# Shaping a nanobody against a UPF0235 protein

The target is UPF0235 protein ENS53_04965, from Bryobacterales: MFDTVDLKIKVIPKSSRNEIAGRLPDGTLRVKVAAPPEKGKANAELRSFLARRLGVAKSAVTIVAGEASHHKVVRVEGGESGWLERLRPDGPET

The starting nanobody is: QVQLVESGGGLVQAGGSLKVSCAASGRTSRLMGMAWFRQAPGKEREFVSGITYDGSASYADSVKGRFTISRDNTKNTVSLQMDSLKPEDTAVYYCAASRFYNLLLGYEGDYQYWGQGTQVTVSS

The two are predicted to dock like this:
């Protein structure tokens, strides 16, 4: 059981919708956010999206590195069985 | 908040076996993976073996078939059984641990916690 985890994320702002769009070869999650990159808007949308996806409070999602970068480390607090499965990429499975 | 302590290093003859262990203490519920790296004199530190919290293991090509990584789920301990040792295996062996859910086991930059190392010496 985990009480917190850190995630390597690459944020893609100005997208038509929020989604987890895949992984880079190093395991970094590609996350599209429906927000412009400036004035912290993409960061706020990223935190909100992840909180909703994981079923945790927005305050449980913290950008701990890379706040001004597309490459971020995001810390998520709170752990229940299966909550990390909700991070799998969106899209068709075969 | 996490401390790693290695043990089990020593001197062994070529062809012999040795087991090194790493005990984690502190906020260990945050650890998503643990690994062994080694550094021989005058060389870069290199990945040896790693294991994720779900038990998936990976090995450097130079040690596959000779080394076995294992995890004791009850004690937050990771061990490396080293068989068929060669003089080229002589190094300081470091335990490392990562908080990243999506860590790359062989990349030392993904590890936030490091032990002080234990010397393994293989004589010919």
């Amino acid at each position: 059981m985990f009480d917190t985890v850190d995630l390597k994320i690459k944020v893609i702002p100005k997208s038509s919708r929020n989604e987890i769009a895949g992984r880079l070869p190093d395991g970094t999650l590609r996350v599209k956010v429906a927000a412009p990159p400036e004035k912290g808007k993409a960061n706020a949308e990223l935190r909100s999206f992840l909180a909703r996806r994981l079923g945790v409070a927005k305050s449980a999602v913290t950008i701990v590195a890379g706040e001004a970068s597309h490459h971020k480390v995001v810390r998520v607090e709170g752990g229940e069985s299966g909550w990390l499965e909700r991070l799998r990429p969106d899209g068709p499975e075969t | 908040q996490v401390q790693l302590v290695e043990s089990g290093g020593g001197l062994v003859q070529a062809g012999g076996s040795l087991k090194v262990s790493c005990a984690a203490s502190g906020r260990t519920s945050r650890l998503m993976g643990m690994a062994w790296f080694r550094q021989a004199p005058g060389k870069e530190r290199e990945f040896v073996s790693g294991i994720t919290y779900d038990g998936s293991a990976s090995y450097a090509d130079s040690v596959k078939g000779r080394f076995t990584i294992s995890r004791d789920n009850t004690k937050n301990t990771v061990s490396l059984q080293m068989d068929s040792l060669k003089p080229e295996d002589t190094a300081v062996y470091y335990c490392a641990a990562s908080r990243f859910y999506n860590l790359l086991l062989g990349y030392e930059g993904d590890y936030q916690y490091w032990g002080q190392g234990t010397q393994v010496t293989v004589s010919s």

The site spans the target's N-terminal loop, its strand from T4 to K8, a loop around D26 and a helix carrying L84. The binder's CDR1 and CDR2 loops meet the N-terminal end, while CDR3 follows the strand. Numbering is sequential along each chain, with no antibody scheme, and every replacement is in the binder.

All structures and binding effects here are computed predictions, not measurements.

## The target's strand and N-terminal loop

Q: Is F to M at position 100, with D to G at position 110, expected to raise or lower affinity?

A: It is expected to lower it sharply. In CDR3, F100 rests against target D6, K8 and V73, and D110 forms a salt bridge with that lysine. Without the ring and the charge, the mutant has no reliable pose. Either loss could be responsible.

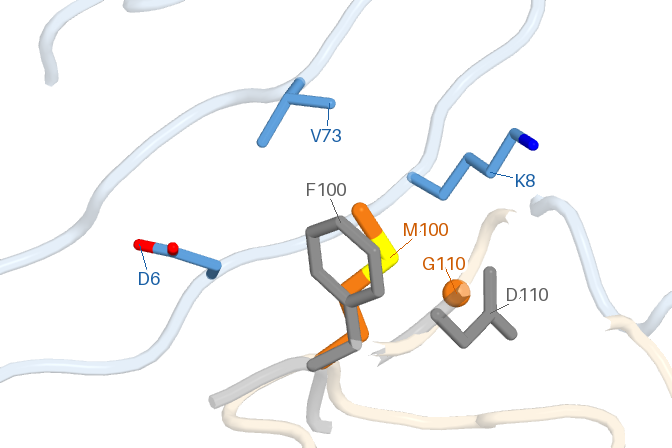
Replacements at positions 100 and 110 near target D6, K8 and V73, with old side chains gray, new ones orange and target residues blue. Throughout, dashed lines are the polar contacts of just the one model drawn; the discussion ignores those that don't recur across predictions.

Q: Does Y to S at position 53 hold the target more firmly?

A: No, less firmly, by prediction. Y53 in CDR2 leans on target F2. Serine is probably too small to cover that ring, and the mutant's placement is uncertain.

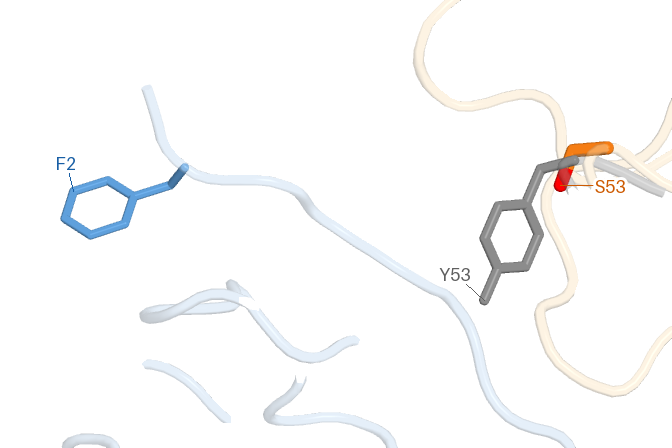
Y to S at position 53, beside target F2.

Q: If we introduce R to S at position 30, should the binder improve?

A: Yes, improvement is expected. R30 in CDR1 hydrogen-bonds to target T4. Serine does too, and adds a bond to T4's backbone, while binder R99 gains its own bond to T4. A small hydroxyl side chain may simply fit closer. This mutant becomes the best design so far.

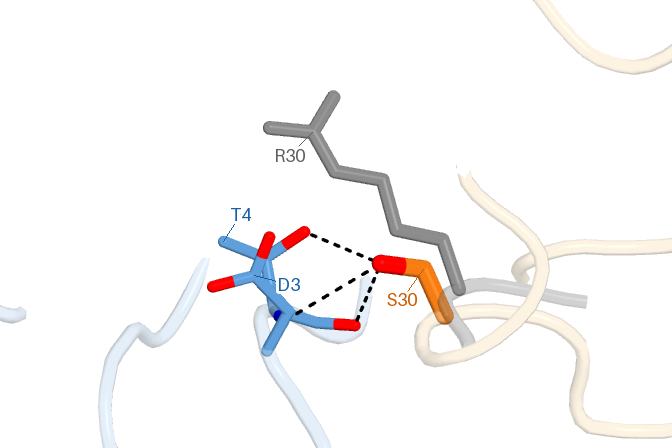
R to S at position 30, beside target D3 and T4.

Q: Is L to M at position 31, with Y to N at position 53, likely to enhance or reduce affinity?

A: A reduction is predicted. Binder L31 grazes target F2 and Y53 lies against it, but neither successor keeps a steady contact. Binder R99 also loses its bond to target T4. Uncovering F2 is again a plausible cost.

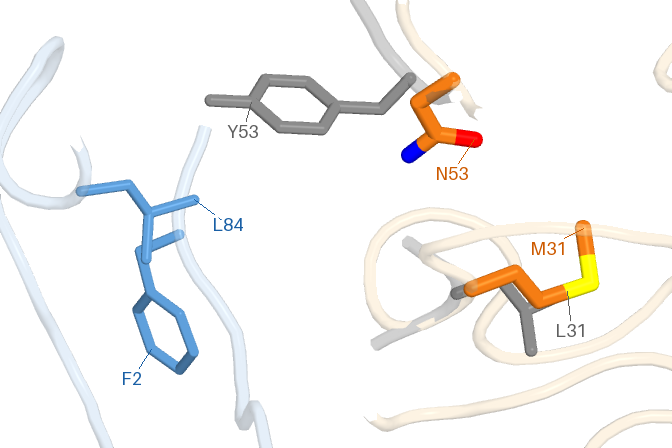
Replacements at positions 31 and 53, with target F2 and L84.

## CDR3 and neighbouring CDR1

Q: Does N to L at position 102, with L to N at position 103, tighten the grip?

A: No, the predicted grip is far weaker, with no dependable pose. Binder N102 hydrogen-bonds to the backbone of target K8 and G27, which leucine's side chain cannot do. Binder L103 only brushes K8, making position 102 the likelier cause.

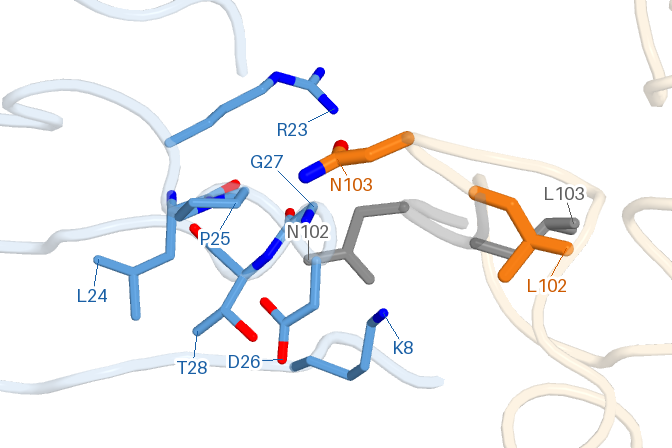
Replacements at positions 102 and 103, laid onto the earlier design's pose near target K8, D26 and G27.

Q: Should we expect a gain from S to R at position 30, with Y to D at position 107?

A: No, expect a decline. The restored arginine forms a salt bridge with target D3 but gives up serine's bond to the target's T4 backbone, consistent with the earlier preference for serine. Position 107 in CDR3 has no steady contact either way.

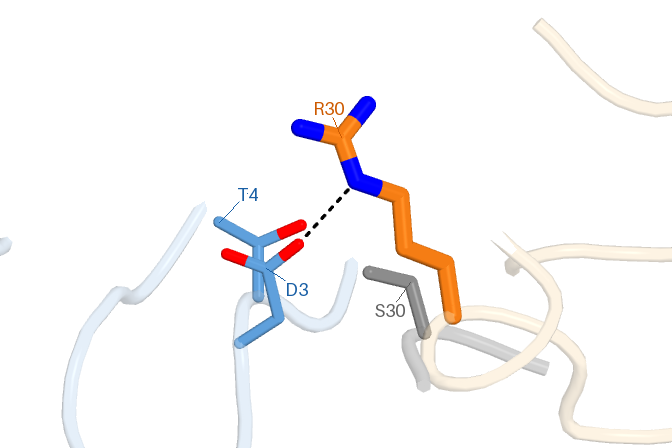
S to R at position 30, beside target D3 and T4.

Q: Does R to H at position 99, with L to V at position 103, raise or lower affinity?

A: Computed affinity drops steeply. Binder H99 keeps the backbone pairing with target D6 but loses arginine's salt bridge to D6 and hydrogen bond to T4, probably because histidine is shorter and mostly neutral. Position 103 still only skims target K8.

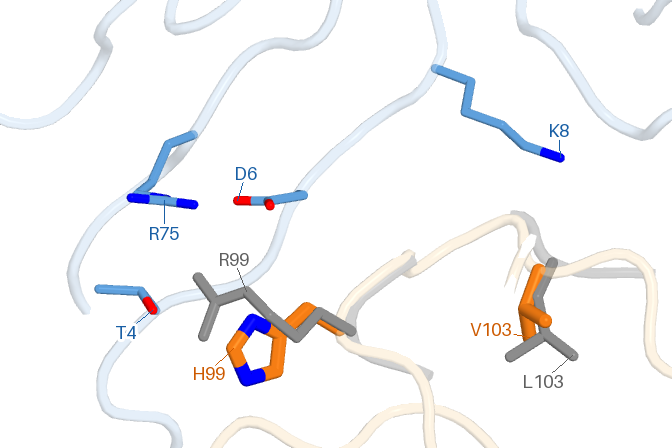
Replacements at positions 99 and 103, with target T4, D6, K8 and R75.

Q: Is the target held more firmly after N to G at position 102 and L to F at position 104?

A: No, much less firmly in the model, which finds no convincing pose. Glycine removes the amide that bonds to target K8 and G27, while phenylalanine may crowd target D26, where binder L104 sits. The two effects cannot be separated.

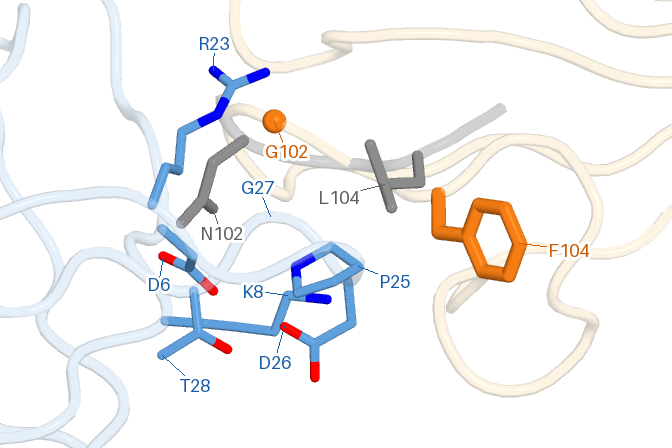
Replacements at positions 102 and 104, with target K8, D26 and G27.

Q: Should S to N at position 29, with F to H at position 100, improve the binder?

A: No, expect a large decline and an unsettled pose. S29 in CDR1 hardly meets target M1, F2 and D3, so suspicion falls on position 100, where a smaller, more polar ring may cover target K8 and V73 poorly.

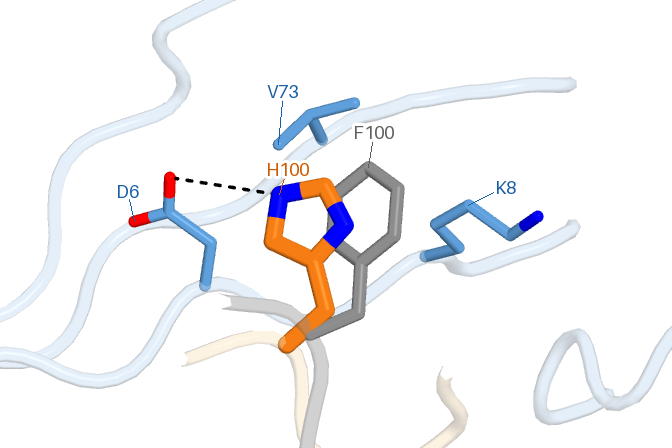
F to H at position 100, beside target D6, K8 and V73.

## The target's helix and adjoining strand

Q: Is A to P at position 57, with Y to L at position 101, expected to enhance or reduce affinity?

A: It is expected to enhance it. Binder Y101 touches target L7, L84 and L87. Leucine nestles among V5, L7, W83 and L84, apparently suiting this greasy patch, and keeps the backbone bond to target D6. Position 57 in CDR2 makes no steady contact, but binder Y53 gains a hydrogen bond to target S81, so proline might help indirectly. Both replacements are carried forward.

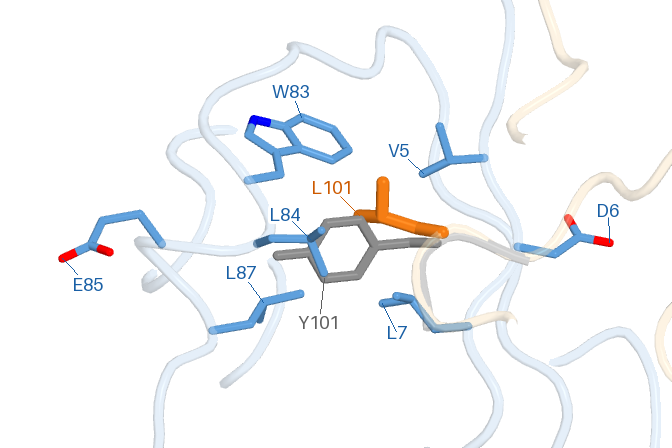
Y to L at position 101, among target V5, L7, W83, L84 and L87.

Q: Does D to G at position 54, with F to Y at position 100, bind more firmly than the best design so far?

A: No, predicted binding is weaker. Tyrosine keeps phenylalanine's contacts with target D6, K8 and V73. Position 54 has no steady contact, but binder Y53 loses its hold on target S81, perhaps because glycine loosens CDR2.

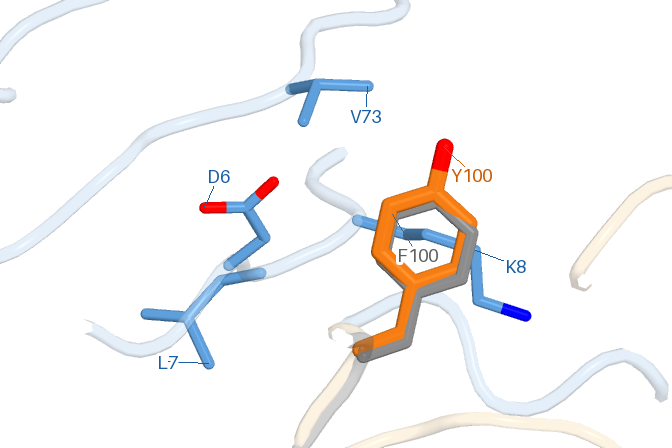
F to Y at position 100, beside target D6, K8 and V73.

Q: If we pair F to Y at position 100 with Y to N at position 107, should the binder improve?

A: Yes, improvement is expected. Binder Y100 again keeps the same partners, and position 107 goes from no steady contact to grazing target D26, so the contacts do not explain the gain. It does suggest that glycine caused the previous decline. Both replacements join the best design so far.

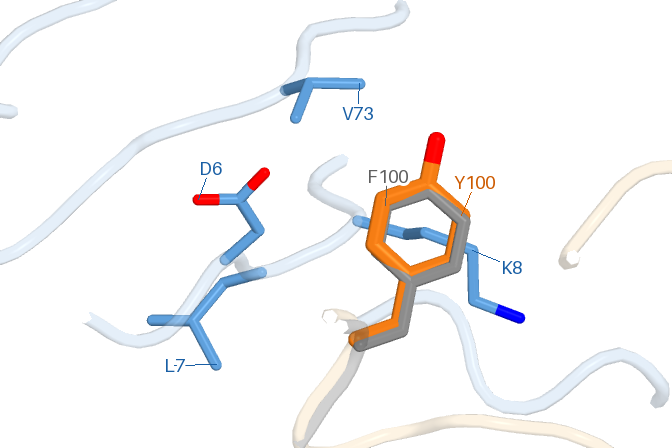
F to Y at position 100, with target D6, L7, K8 and V73.

## Backbone contacts and their surroundings

Q: Does S to H at position 30, with N to M at position 102, raise or lower affinity?

A: Predicted affinity falls greatly. Binder H30 loses serine's bonds to target T4. Binder M102 touches target R23, G27, L29 and L84 but forfeits the bonds to K8 and G27. New packing seems a poor trade for these hydrogen bonds.

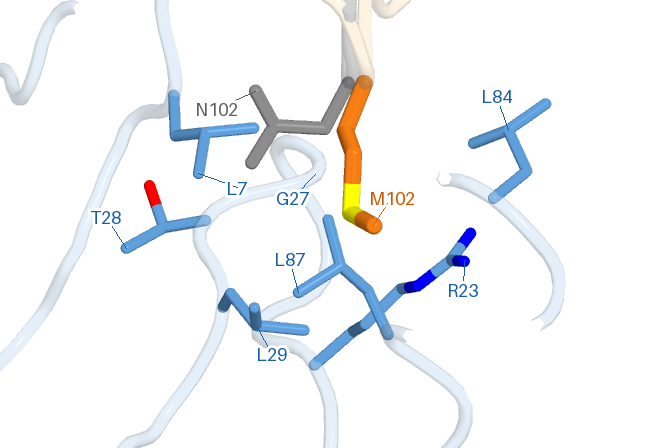
N to M at position 102, among target R23, G27, L29 and L84.

Q: Does S to A at position 29, with M to R at position 32, give a firmer hold?

A: No, the modelled hold is weaker. Position 29 stays marginal. R32 in CDR1 keeps methionine's contacts with target F2 and V5 and adds a bond to the target's G79 backbone. Placing a charge against hydrophobic residues may cost more than that bond repays.

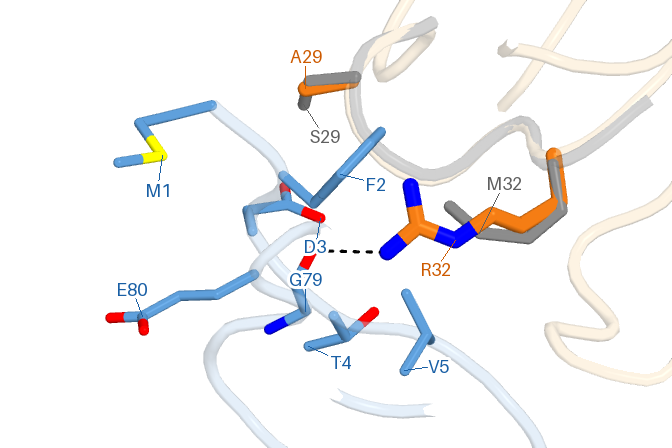
Replacements at positions 29 and 32, with target F2, V5 and G79.

Q: Should we expect a gain from L to Y at position 101, with N to L at position 102?

A: No, expect a steep decline. Binder Y101 trades target W83 for L87, while binder L102 rests on target R23 and G27 without asparagine's hydrogen bonds. Binder S30 and R99 also lose their bonds to target T4, suggesting that the disturbance spreads along the strand.

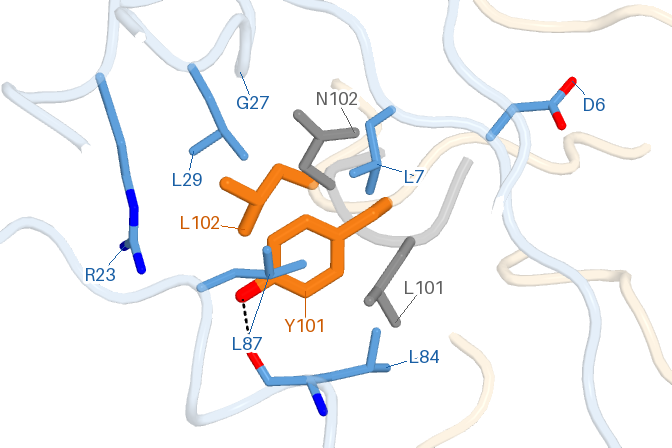
Replacements at positions 101 and 102, with target L7, R23, G27 and L87.

Q: Is L to P at position 101 likely to enhance or reduce affinity?

A: A large reduction is predicted, with no trustworthy pose. Binder L101 pairs its backbone with target D6 and tucks against L7, W83 and L84. Proline lacks a backbone NH and constrains the chain, probably spoiling both roles.

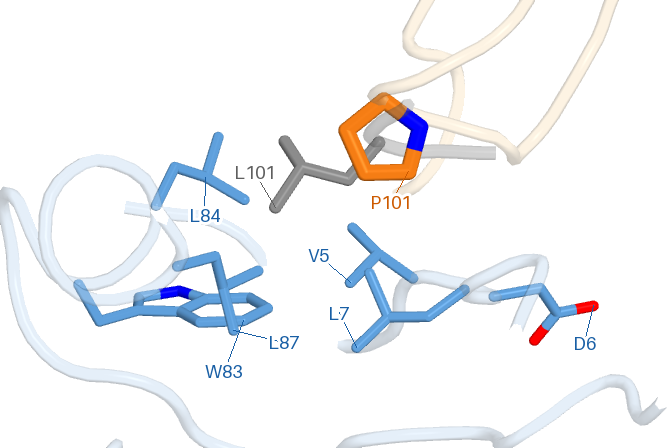
L to P at position 101, near target D6, L7, W83 and L84.

Q: Does Y to N at position 53, with N to L at position 102, hold the target more firmly?

A: No, far less firmly by prediction, and the mutant cannot be placed reliably. It removes both the ring against target F2 and the amide bonded to target K8 and G27. Either loss may contribute.

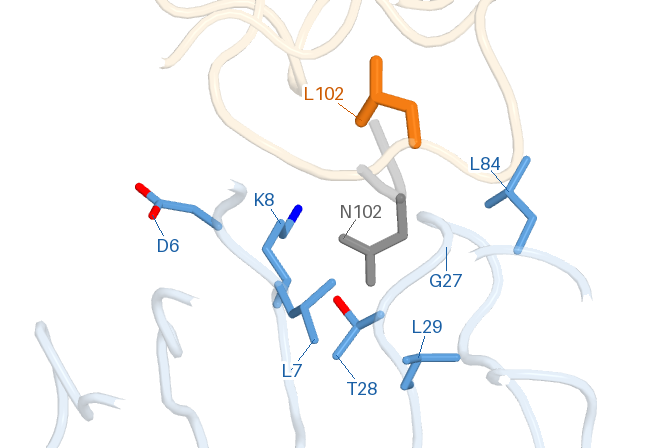
N to L at position 102, near target L7, K8 and G27.

## What the target wants at this interface

The best design overall is: QVQLVESGGGLVQAGGSLKVSCAASGRTSSLMGMAWFRQAPGKEREFVSGITYDGSPSYADSVKGRFTISRDNTKNTVSLQMDSLKPEDTAVYYCAASRYLNLLLGNEGDYQYWGQGTQVTVSS

It carries R to S at position 30, A to P at position 57, F to Y at position 100, Y to L at position 101 and Y to N at position 107. It is predicted to bind far better than the start, with a confidently modelled interface. Only the serine's benefit is shown in isolation.

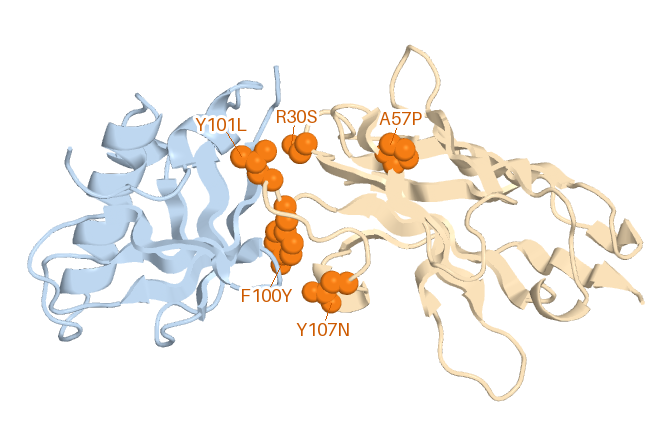
The final complex, with the target pale blue, the binder pale orange and side chains that differ from the start as orange spheres.

The predictions favor a CDR3 that pairs with the target's strand. That means arginine at position 99 for target D6 and T4, tyrosine or phenylalanine at 100 over target K8 and V73, leucine at 101 against target L7, W83 and L84, and asparagine at 102 for the backbone of target K8 and G27. Binder L104 and D110 add contacts with target D26 and K8, though neither is tested alone.

Near the target's N-terminus, they favor a small hydrogen-bonding side chain at binder position 30, a hydrophobic one at 32 and an aromatic ring at 53. They argue against proline at 101, a charge at 32 and losing the charge at 99. Every mutant that gives up binder N102 is predicted to fare far worse, although each also carries a second replacement.